A nanobody against small ribosomal subunit protein bS6

A tryptophan on one of the target's strands was the landmark of this site, lying near an arginine and a tyrosine on a surface that mixed hydrophobic and charged side chains. The target was small ribosomal subunit protein bS6, and the binder was a nanobody (VHH) of 118 residues. All structures here were computed, and each outcome came from comparing modelled interfaces, with nothing measured at the bench. Both chains are numbered sequentially, so the nanobody positions follow no antibody numbering scheme.

Target sequence: MATTKYEVTYIIKPDIDEDNKKALVENYDKVIADNGGTMVESKDWGKRRFAYEIDKYREGTYHIMTFTADNADAVNEFSRLSKIDNAILRSMTVKLDK

Starting nanobody: EVQLVESGGGLVQPGGSLRLSCAASGYSVSLYIMGWYRQAPGKGREFVAAIFGDGSTKYADSVKGRFTISRDNSKNTVYLQMNSLRAEDTAVYYCAAADLRRGLTTYWGQGTQVTVSS

Modelled complex:
Amino acid sequence: MATTKYEVTYIIKPDIDEDNKKALVENYDKVIADNGGTMVESKDWGKRRFAYEIDKYREGTYHIMTFTADNADAVNEFSRLSKIDNAILRSMTVKLDK
Amino acid sequence: EVQLVESGGGLVQPGGSLRLSCAASGYSVSLYIMGWYRQAPGKGREFVAAIFGDGSTKYADSVKGRFTISRDNSKNTVYLQMNSLRAEDTAVYYCAAADLRRGLTTYWGQGTQVTVSS
Repeated sequence: MATTKYEVTYIIKPDIDEDNKKALVENYDKVIADNGGTMVESKDWGKRRFAYEIDKYREGTYHIMTFTADNADAVNEFSRLSKIDNAILRSMTVKLDK
Repeated sequence: EVQLVESGGGLVQPGGSLRLSCAASGYSVSLYIMGWYRQAPGKGREFVAAIFGDGSTKYADSVKGRFTISRDNSKNTVYLQMNSLRAEDTAVYYCAAADLRRGLTTYWGQGTQVTVSS
């Protein structure tokens, strides 16, 4: 059984209010935990402007989760949910190996 | 399509400096989130620094004040200036790129070795 370190970055729409942003982040932290992930770090990297327009937005709030897992269940469930979440502009997953 | 080639690694004494380069082809570095990661022997890959499309930067706490990420759009190249190097900075350093317009695929270079030793 091999434990893998993942880094997931997701970008939240800039017009979300602070309470809804907090709940959204807590929900995705829970999604990782509920699907076999062990959270190492969940950090807000702040609102940043894009070089170009994305879905009619010029900026977004970057959030970074680093976690470990024995399989891809947590990554797969996060990916599924984030793609249908209206508050999420983009997400990416990096497999950090070891 | 997208290729990232790191260079500039080597052997350096503690307190020394190195500048790493990441030459990109296939796409413009000004359109990507560009970053540096490193992997020490026996450890996982860790974040070092990133430069975003708007020119803003982010650094790992362990390198703040010592490392500077920058880019030169005319050369399609991203740099990592590493000053005040320590033994714990010894690692293979990887350049990474993420293109927000094309679905956030992350591209990796092959890595360049940095060794800080007396």

In the starting model, the binder's CDR2 lay against target W45, R48, R49 and Y62, and CDR1 touched target Y52 and Y62. CDR3 reached the target strand carrying R90, S91 and M92, along with nearby F50, Y52 and I54. The framework took part too: binder Y37 hydrogen bonded to target E7, R45 paired backbone to backbone with target L96, F47 rested on target W45, and W108 covered target V94. Each step tested a mutation on the best design so far, called the template.

Step 1 made L31I in CDR1, which was predicted to be neutral. The leucine had rested against target Y52, and the isoleucine did the same. The two side chains are equal in size and similarly hydrophobic, and this contact seemed indifferent to where the chain branched. The starting design remained the template.

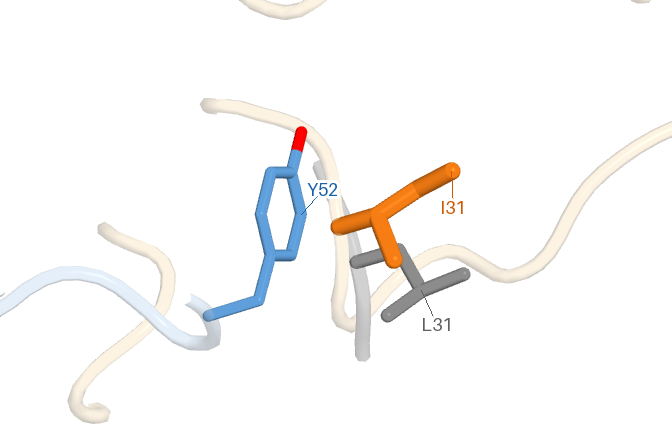
L31I beside target Y52, with the old side chain in gray, the new one in orange and the target's residues in blue. Dashes in these pictures mark polar contacts in a single prediction; some don't hold up in repeat predictions, and the text doesn't count them.

In step 2, A98G in CDR3 left the predicted stability of the complex about the same. The alanine's methyl group had touched target M92, whereas glycine made no consistent contact with the target. That small hydrophobic contact apparently contributed little, and the mutation was not kept.

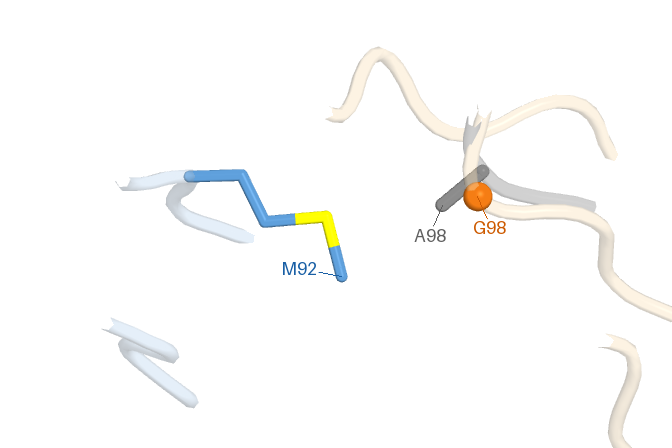
A98G and target M92.

Step 3, D54Q in CDR2, was predicted to destabilize the complex. The aspartate had hydrogen bonded to the backbone of target R49. Glutamine can also accept a hydrogen bond, but it is longer and uncharged, and may have been less suited to meeting a backbone group beside two target arginines. The variant could not be placed on the target with confidence, so this remained an inference from the template.

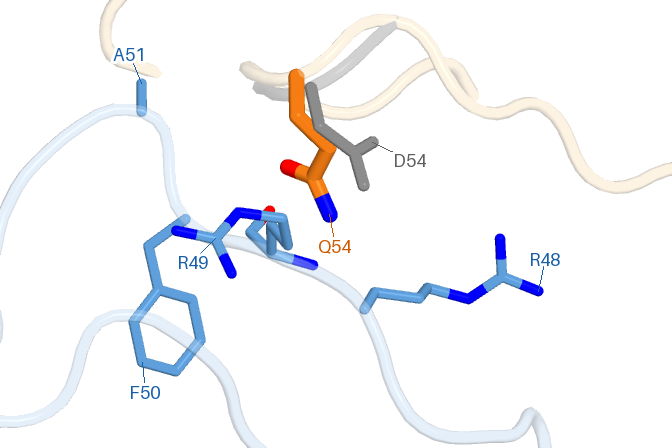
D54Q laid onto the template's pose, with target R48, R49, F50 and A51.

With R101G in CDR3, step 4 gave a nanobody predicted to bind more weakly. The arginine had lain against target Y52, a natural partner for its long chain and flat guanidinium group. Glycine removed that surface and probably made the loop more flexible. Either change could have mattered, and the variant's binding geometry was too uncertain to tell them apart.

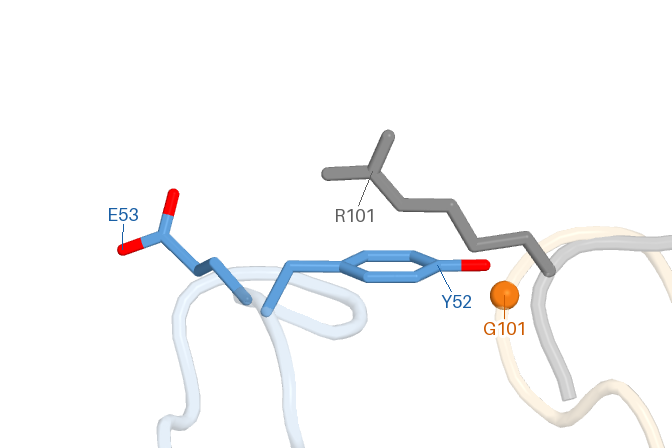
R101G with target Y52 and E53.

Step 5 tried D54Y in CDR2, and it was predicted to be deleterious. A bulky ring replaced the short carboxylate that had bonded to the backbone of target R49, and no reliable arrangement of the complex emerged. Together with D54Q, this suggested a preference for a short, negatively charged acceptor, although size and charge had changed together both times.

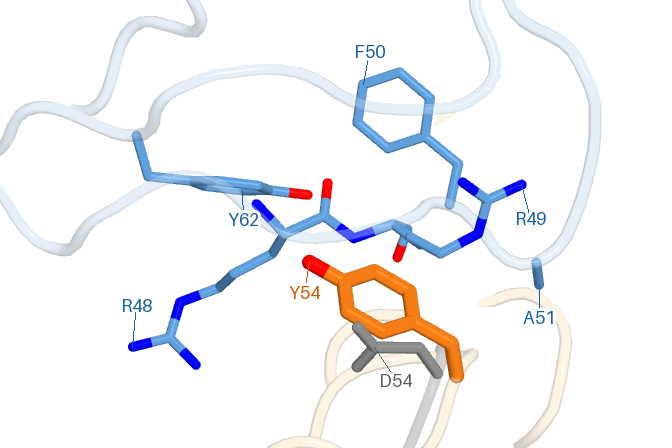
D54Y superimposed on the template's pose, near target R48, R49, F50, A51 and Y62.

F52H, the CDR2 mutation of step 6, was predicted to destabilize the complex. Binder F52 had nestled among target W45, R48 and Y62, where a nonpolar ring could meet both aromatic neighbours and the flank of the arginine. Histidine is smaller and more polar, so it plausibly filled this space less well. The model did not settle on a trustworthy placement for the variant.

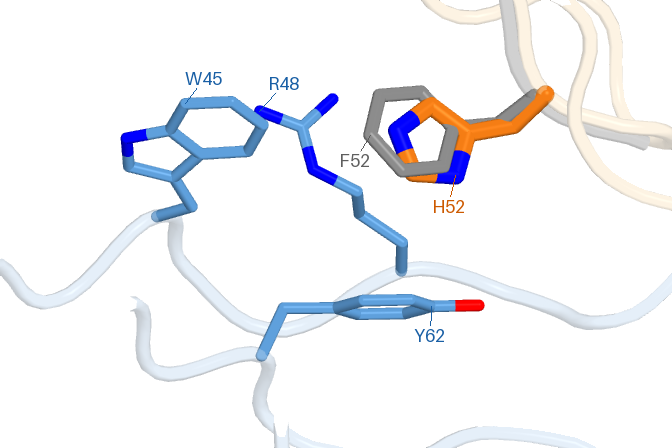
F52H placed in the template's pose among target W45, R48 and Y62.

Step 7 introduced L100N in CDR3, and the variant was predicted to bind more weakly. The leucine side chain had contacted target F50 and I54, while its backbone hydrogen bonded to target R90. Asparagine has a similar shape but a polar amide tip, probably a poor match for those hydrophobic neighbours. Its own contacts could not be read, since the docking was uncertain.

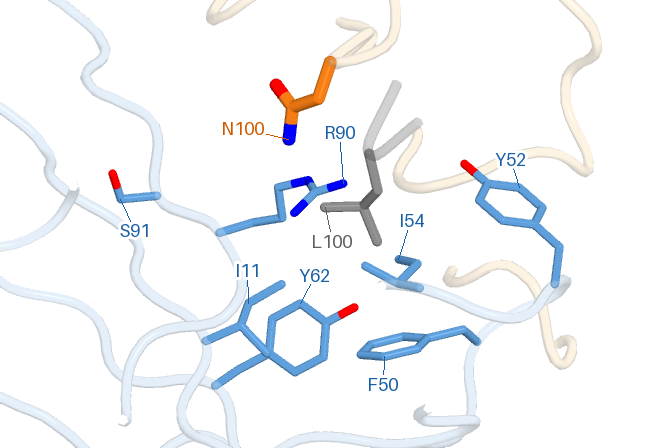
L100N overlaid on the template's pose, with target residues including I11, F50, I54 and R90.

In step 8, F52W in CDR2 was predicted to be deleterious. Tryptophan kept the aromatic character of the phenylalanine that had sat among target W45, R48 and Y62, but added bulk and a polar NH. The space may have been too confined for it, though without a dependable model of this complex, crowding was only a guess.

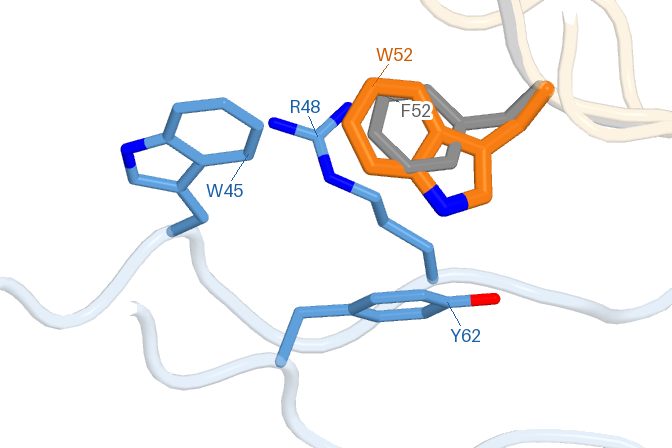
F52W laid onto the template's pose, with target W45, R48 and Y62.

Step 9, G53R in CDR2, was predicted to destabilize the complex. The glycine had made no lasting contact with the target, and the arginine variant had no well-defined binding mode, so contacts did not explain the result. Glycine permits backbone angles that other residues resist, and it may have shaped the turn between binder F52 and D54. The template was still the starting design.

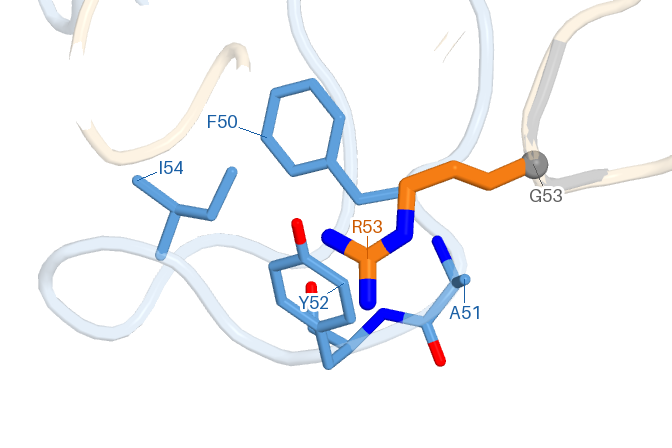
G53R superimposed on the template's pose, near target F50, A51, Y52 and I54.

Step 10 made A98K in CDR3, which was predicted to stabilize the complex greatly. Where alanine had only touched target M92, lysine kept that contact, formed a salt bridge with target E7 and hydrogen bonded to target T9. Its hydrocarbon stem suited the methionine, and its length brought a positive charge to the glutamate. Since removing the alanine's methyl had changed little, the gain probably came from this new polar reach. Elsewhere, binder R45 gained a backbone hydrogen bond to target K5, binder L104 lost touch with target S91, and binder R102 came near the like charge of target R90. The A98K design became the template.

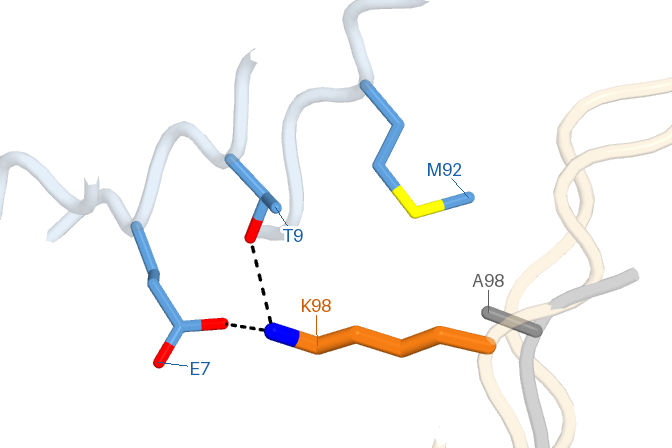
A98K with target E7, T9 and M92.

G53N in CDR2, tested in step 11, was predicted to be strongly deleterious. Unlike glycine, the asparagine touched the target, at A51. In CDR3, however, binder L100 lost target I54 and binder L104 lost target M92, while binder R102 moved away from target R90. With both arginine and asparagine disfavored, a side chain here seemed to disturb the loop or the way the nanobody was seated, at a cost that a new contact did not repay.

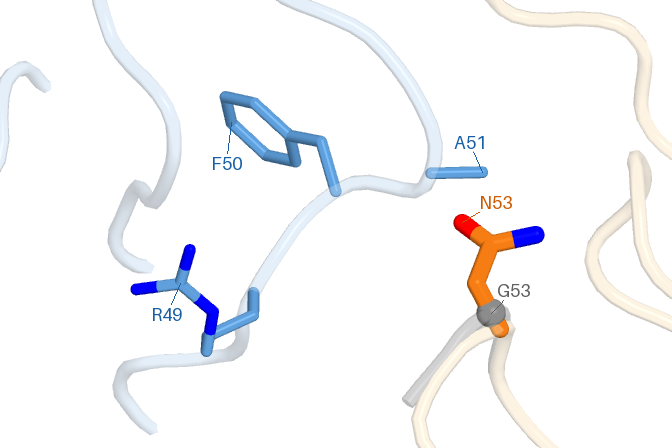
G53N beside target R49, F50 and A51.

In step 12, T105F in CDR3 gave a variant predicted to bind more weakly. The threonine had only grazed target M92, and the much larger phenylalanine did no more. The one other change was that binder R102 no longer sat near target R90, which should if anything have eased repulsion. The contacts therefore offered no explanation, and the mutation was dropped.

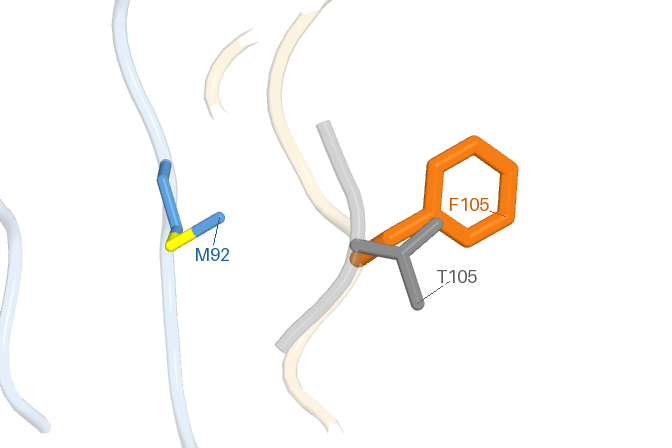
T105F and target M92.

Step 13, K58Q in CDR2, was predicted to be beneficial. The lysine had lain against target W45, but held its positive charge close to target R48. Glutamine preserved the tryptophan contact and hydrogen bonded to that arginine, so a likely repulsion gave way to an attraction. The backbone of neighbouring binder T57 also gained a hydrogen bond to target R48. Farther away, binder L100 lost its contact with target I54, and binder R102 drew away from target R90. The template now carried A98K+K58Q.

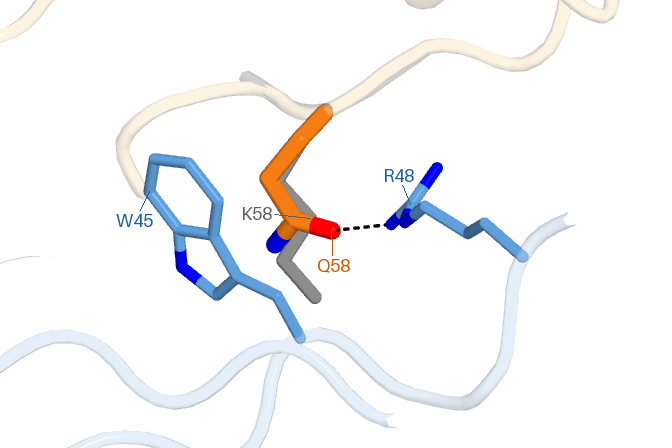
K58Q with target W45 and R48.

Step 14 made F52Y in CDR2 and was predicted to destabilize the complex severely. The tyrosine met target W45, R48 and Y62 just as the phenylalanine had, so the list of partners did not account for the loss. The only chemical difference was a hydroxyl group, which may have lacked room or been buried without a hydrogen-bonding partner.

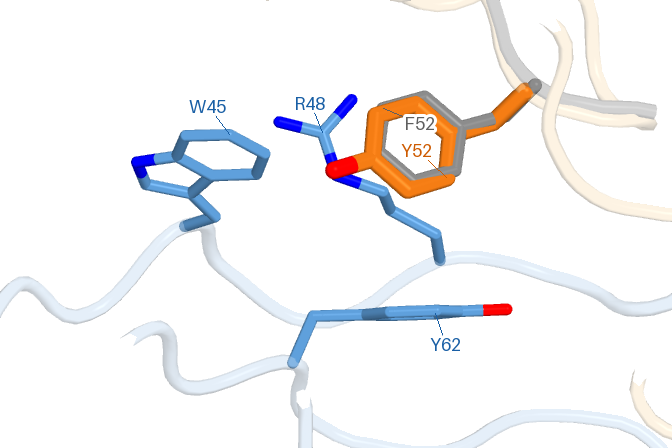
F52Y among target W45, R48 and Y62.

L100H in CDR3, step 15, was predicted to be deleterious. In the current template the leucine lay against target I11 and M92, with its backbone bonded to target R90. Histidine retained all of this and added packing against target I54 and R90, while binder W108 lost contact with target L96. As with asparagine, the likely difficulty was a polar group in largely hydrophobic surroundings, which the extra contacts did not offset.

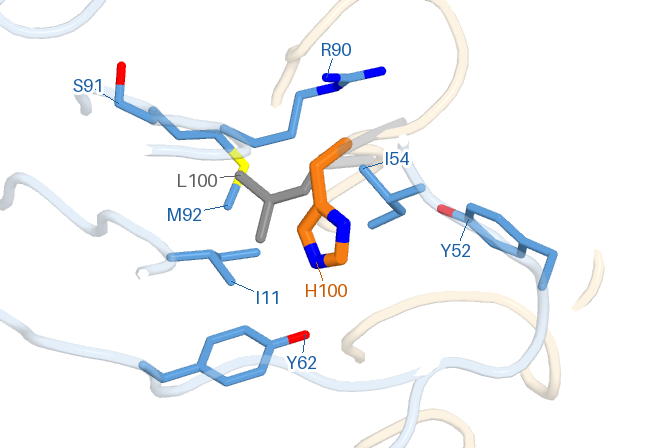
L100H with target residues including I11, I54, R90 and M92.

Step 16 tested F52W in CDR2 again, now on the A98K+K58Q template, and the variant was predicted to bind much more weakly. This time its contacts could be read: the tryptophan touched target W45, R48 and Y62, as phenylalanine did, and binder L100 regained target I54. Nothing in those contacts explained the drop. Histidine, tyrosine and tryptophan each alter the ring's size and add a polar atom, so the site seemed to favor the particular fit of a plain phenyl ring.

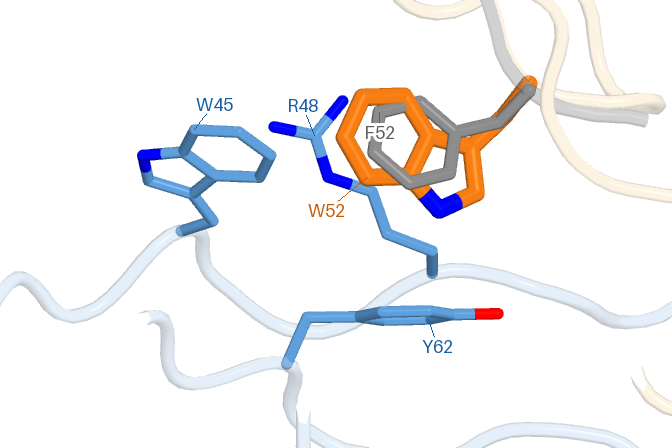
F52W on the A98K+K58Q template, with target W45, R48 and Y62.

In step 17, L100W in CDR3 was predicted to be neutral. The tryptophan kept the leucine's contacts with target I11 and M92 and spread onto target T9, R90 and S91, but the backbone hydrogen bond to target R90 disappeared. There was evidently room for a large ring, and the wider packing may have been balanced by the lost bond or by the indole's bulk and polar NH. The template did not change.

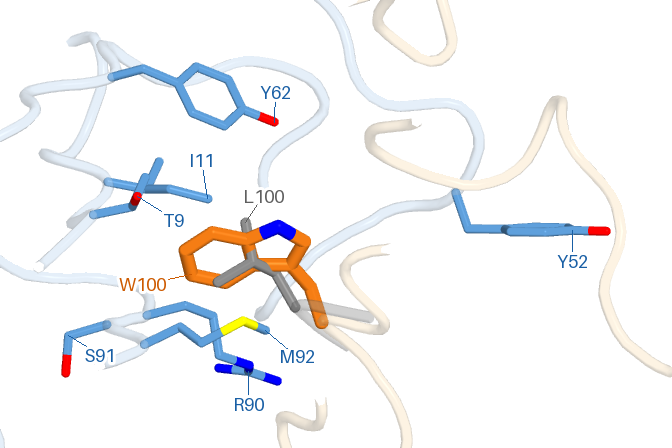
L100W with target residues including T9, I11, R90, S91 and M92.

Step 18, L100F in CDR3, was predicted to stabilize the complex. Phenylalanine extended the leucine's footprint from target I11 and M92 to target T9, R90 and S91, and gave up the backbone hydrogen bond to target R90. Binder K98 also lost its hydrogen bond to target T9, and binder T106 its contact with target V94. Tryptophan had reached the same residues without benefit, so contacts alone did not separate the two. A wholly nonpolar ring of moderate size probably fitted best, which also agreed with the results for asparagine and histidine. The mutation was kept.

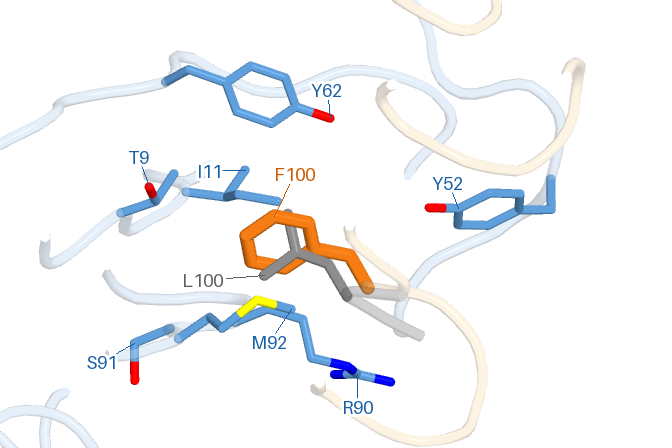
L100F with target residues including T9, I11, R90, S91 and M92.

The best design overall was A98K+K58Q+L100F. It was predicted to bind far more tightly than the starting nanobody, and its interface was modelled with confidence.

Final nanobody: EVQLVESGGGLVQPGGSLRLSCAASGYSVSLYIMGWYRQAPGKGREFVAAIFGDGSTQYADSVKGRFTISRDNSKNTVYLQMNSLRAEDTAVYYCAAKDFRRGLTTYWGQGTQVTVSS

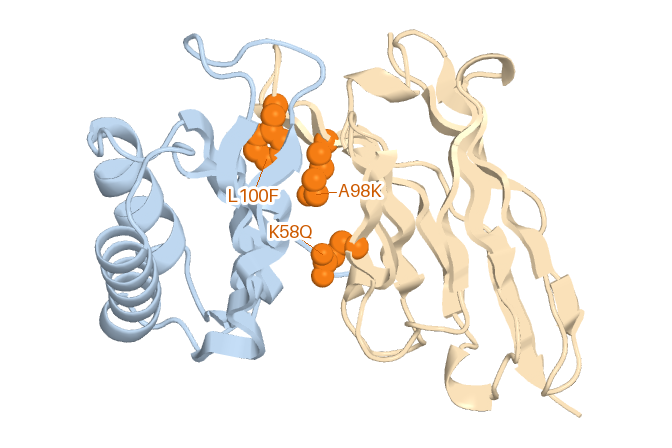
The whole final complex, with the target in pale blue, the binder in pale orange and the side chains that differ from the start as orange spheres.

The final model also rested on contacts that no step tested. Binder Y37, R45, F47 and W108 held their framework contacts with target E7, L96, W45 and V94. Binder I33 lay against target Y62, binder S56 hydrogen bonded to target R48, and binder D61 formed a salt bridge with target K43.

For this target, the predictions favored a long, positive side chain at binder position 98, able to pass along target M92 and pair with target E7, and this gave the largest gain. They favored phenylalanine at binder position 52, among target W45, R48 and Y62, and again at position 100, over target I11 and M92. Around target R48 and R49 they preferred hydrogen-bond acceptors on the binder, with glutamine at 58 and aspartate at 54. Glycine at binder 53 and arginine at binder 101, the latter against target Y52, were best left in place. They disfavored a positive charge beside target R48, a side chain at 53, longer neutral residues at 54, other aromatic rings at 52, asparagine or histidine at 100, and phenylalanine at 105. Touching more of the target was not enough for a predicted gain, which seemed to need a side chain matched to its neighbours in charge, polarity and size.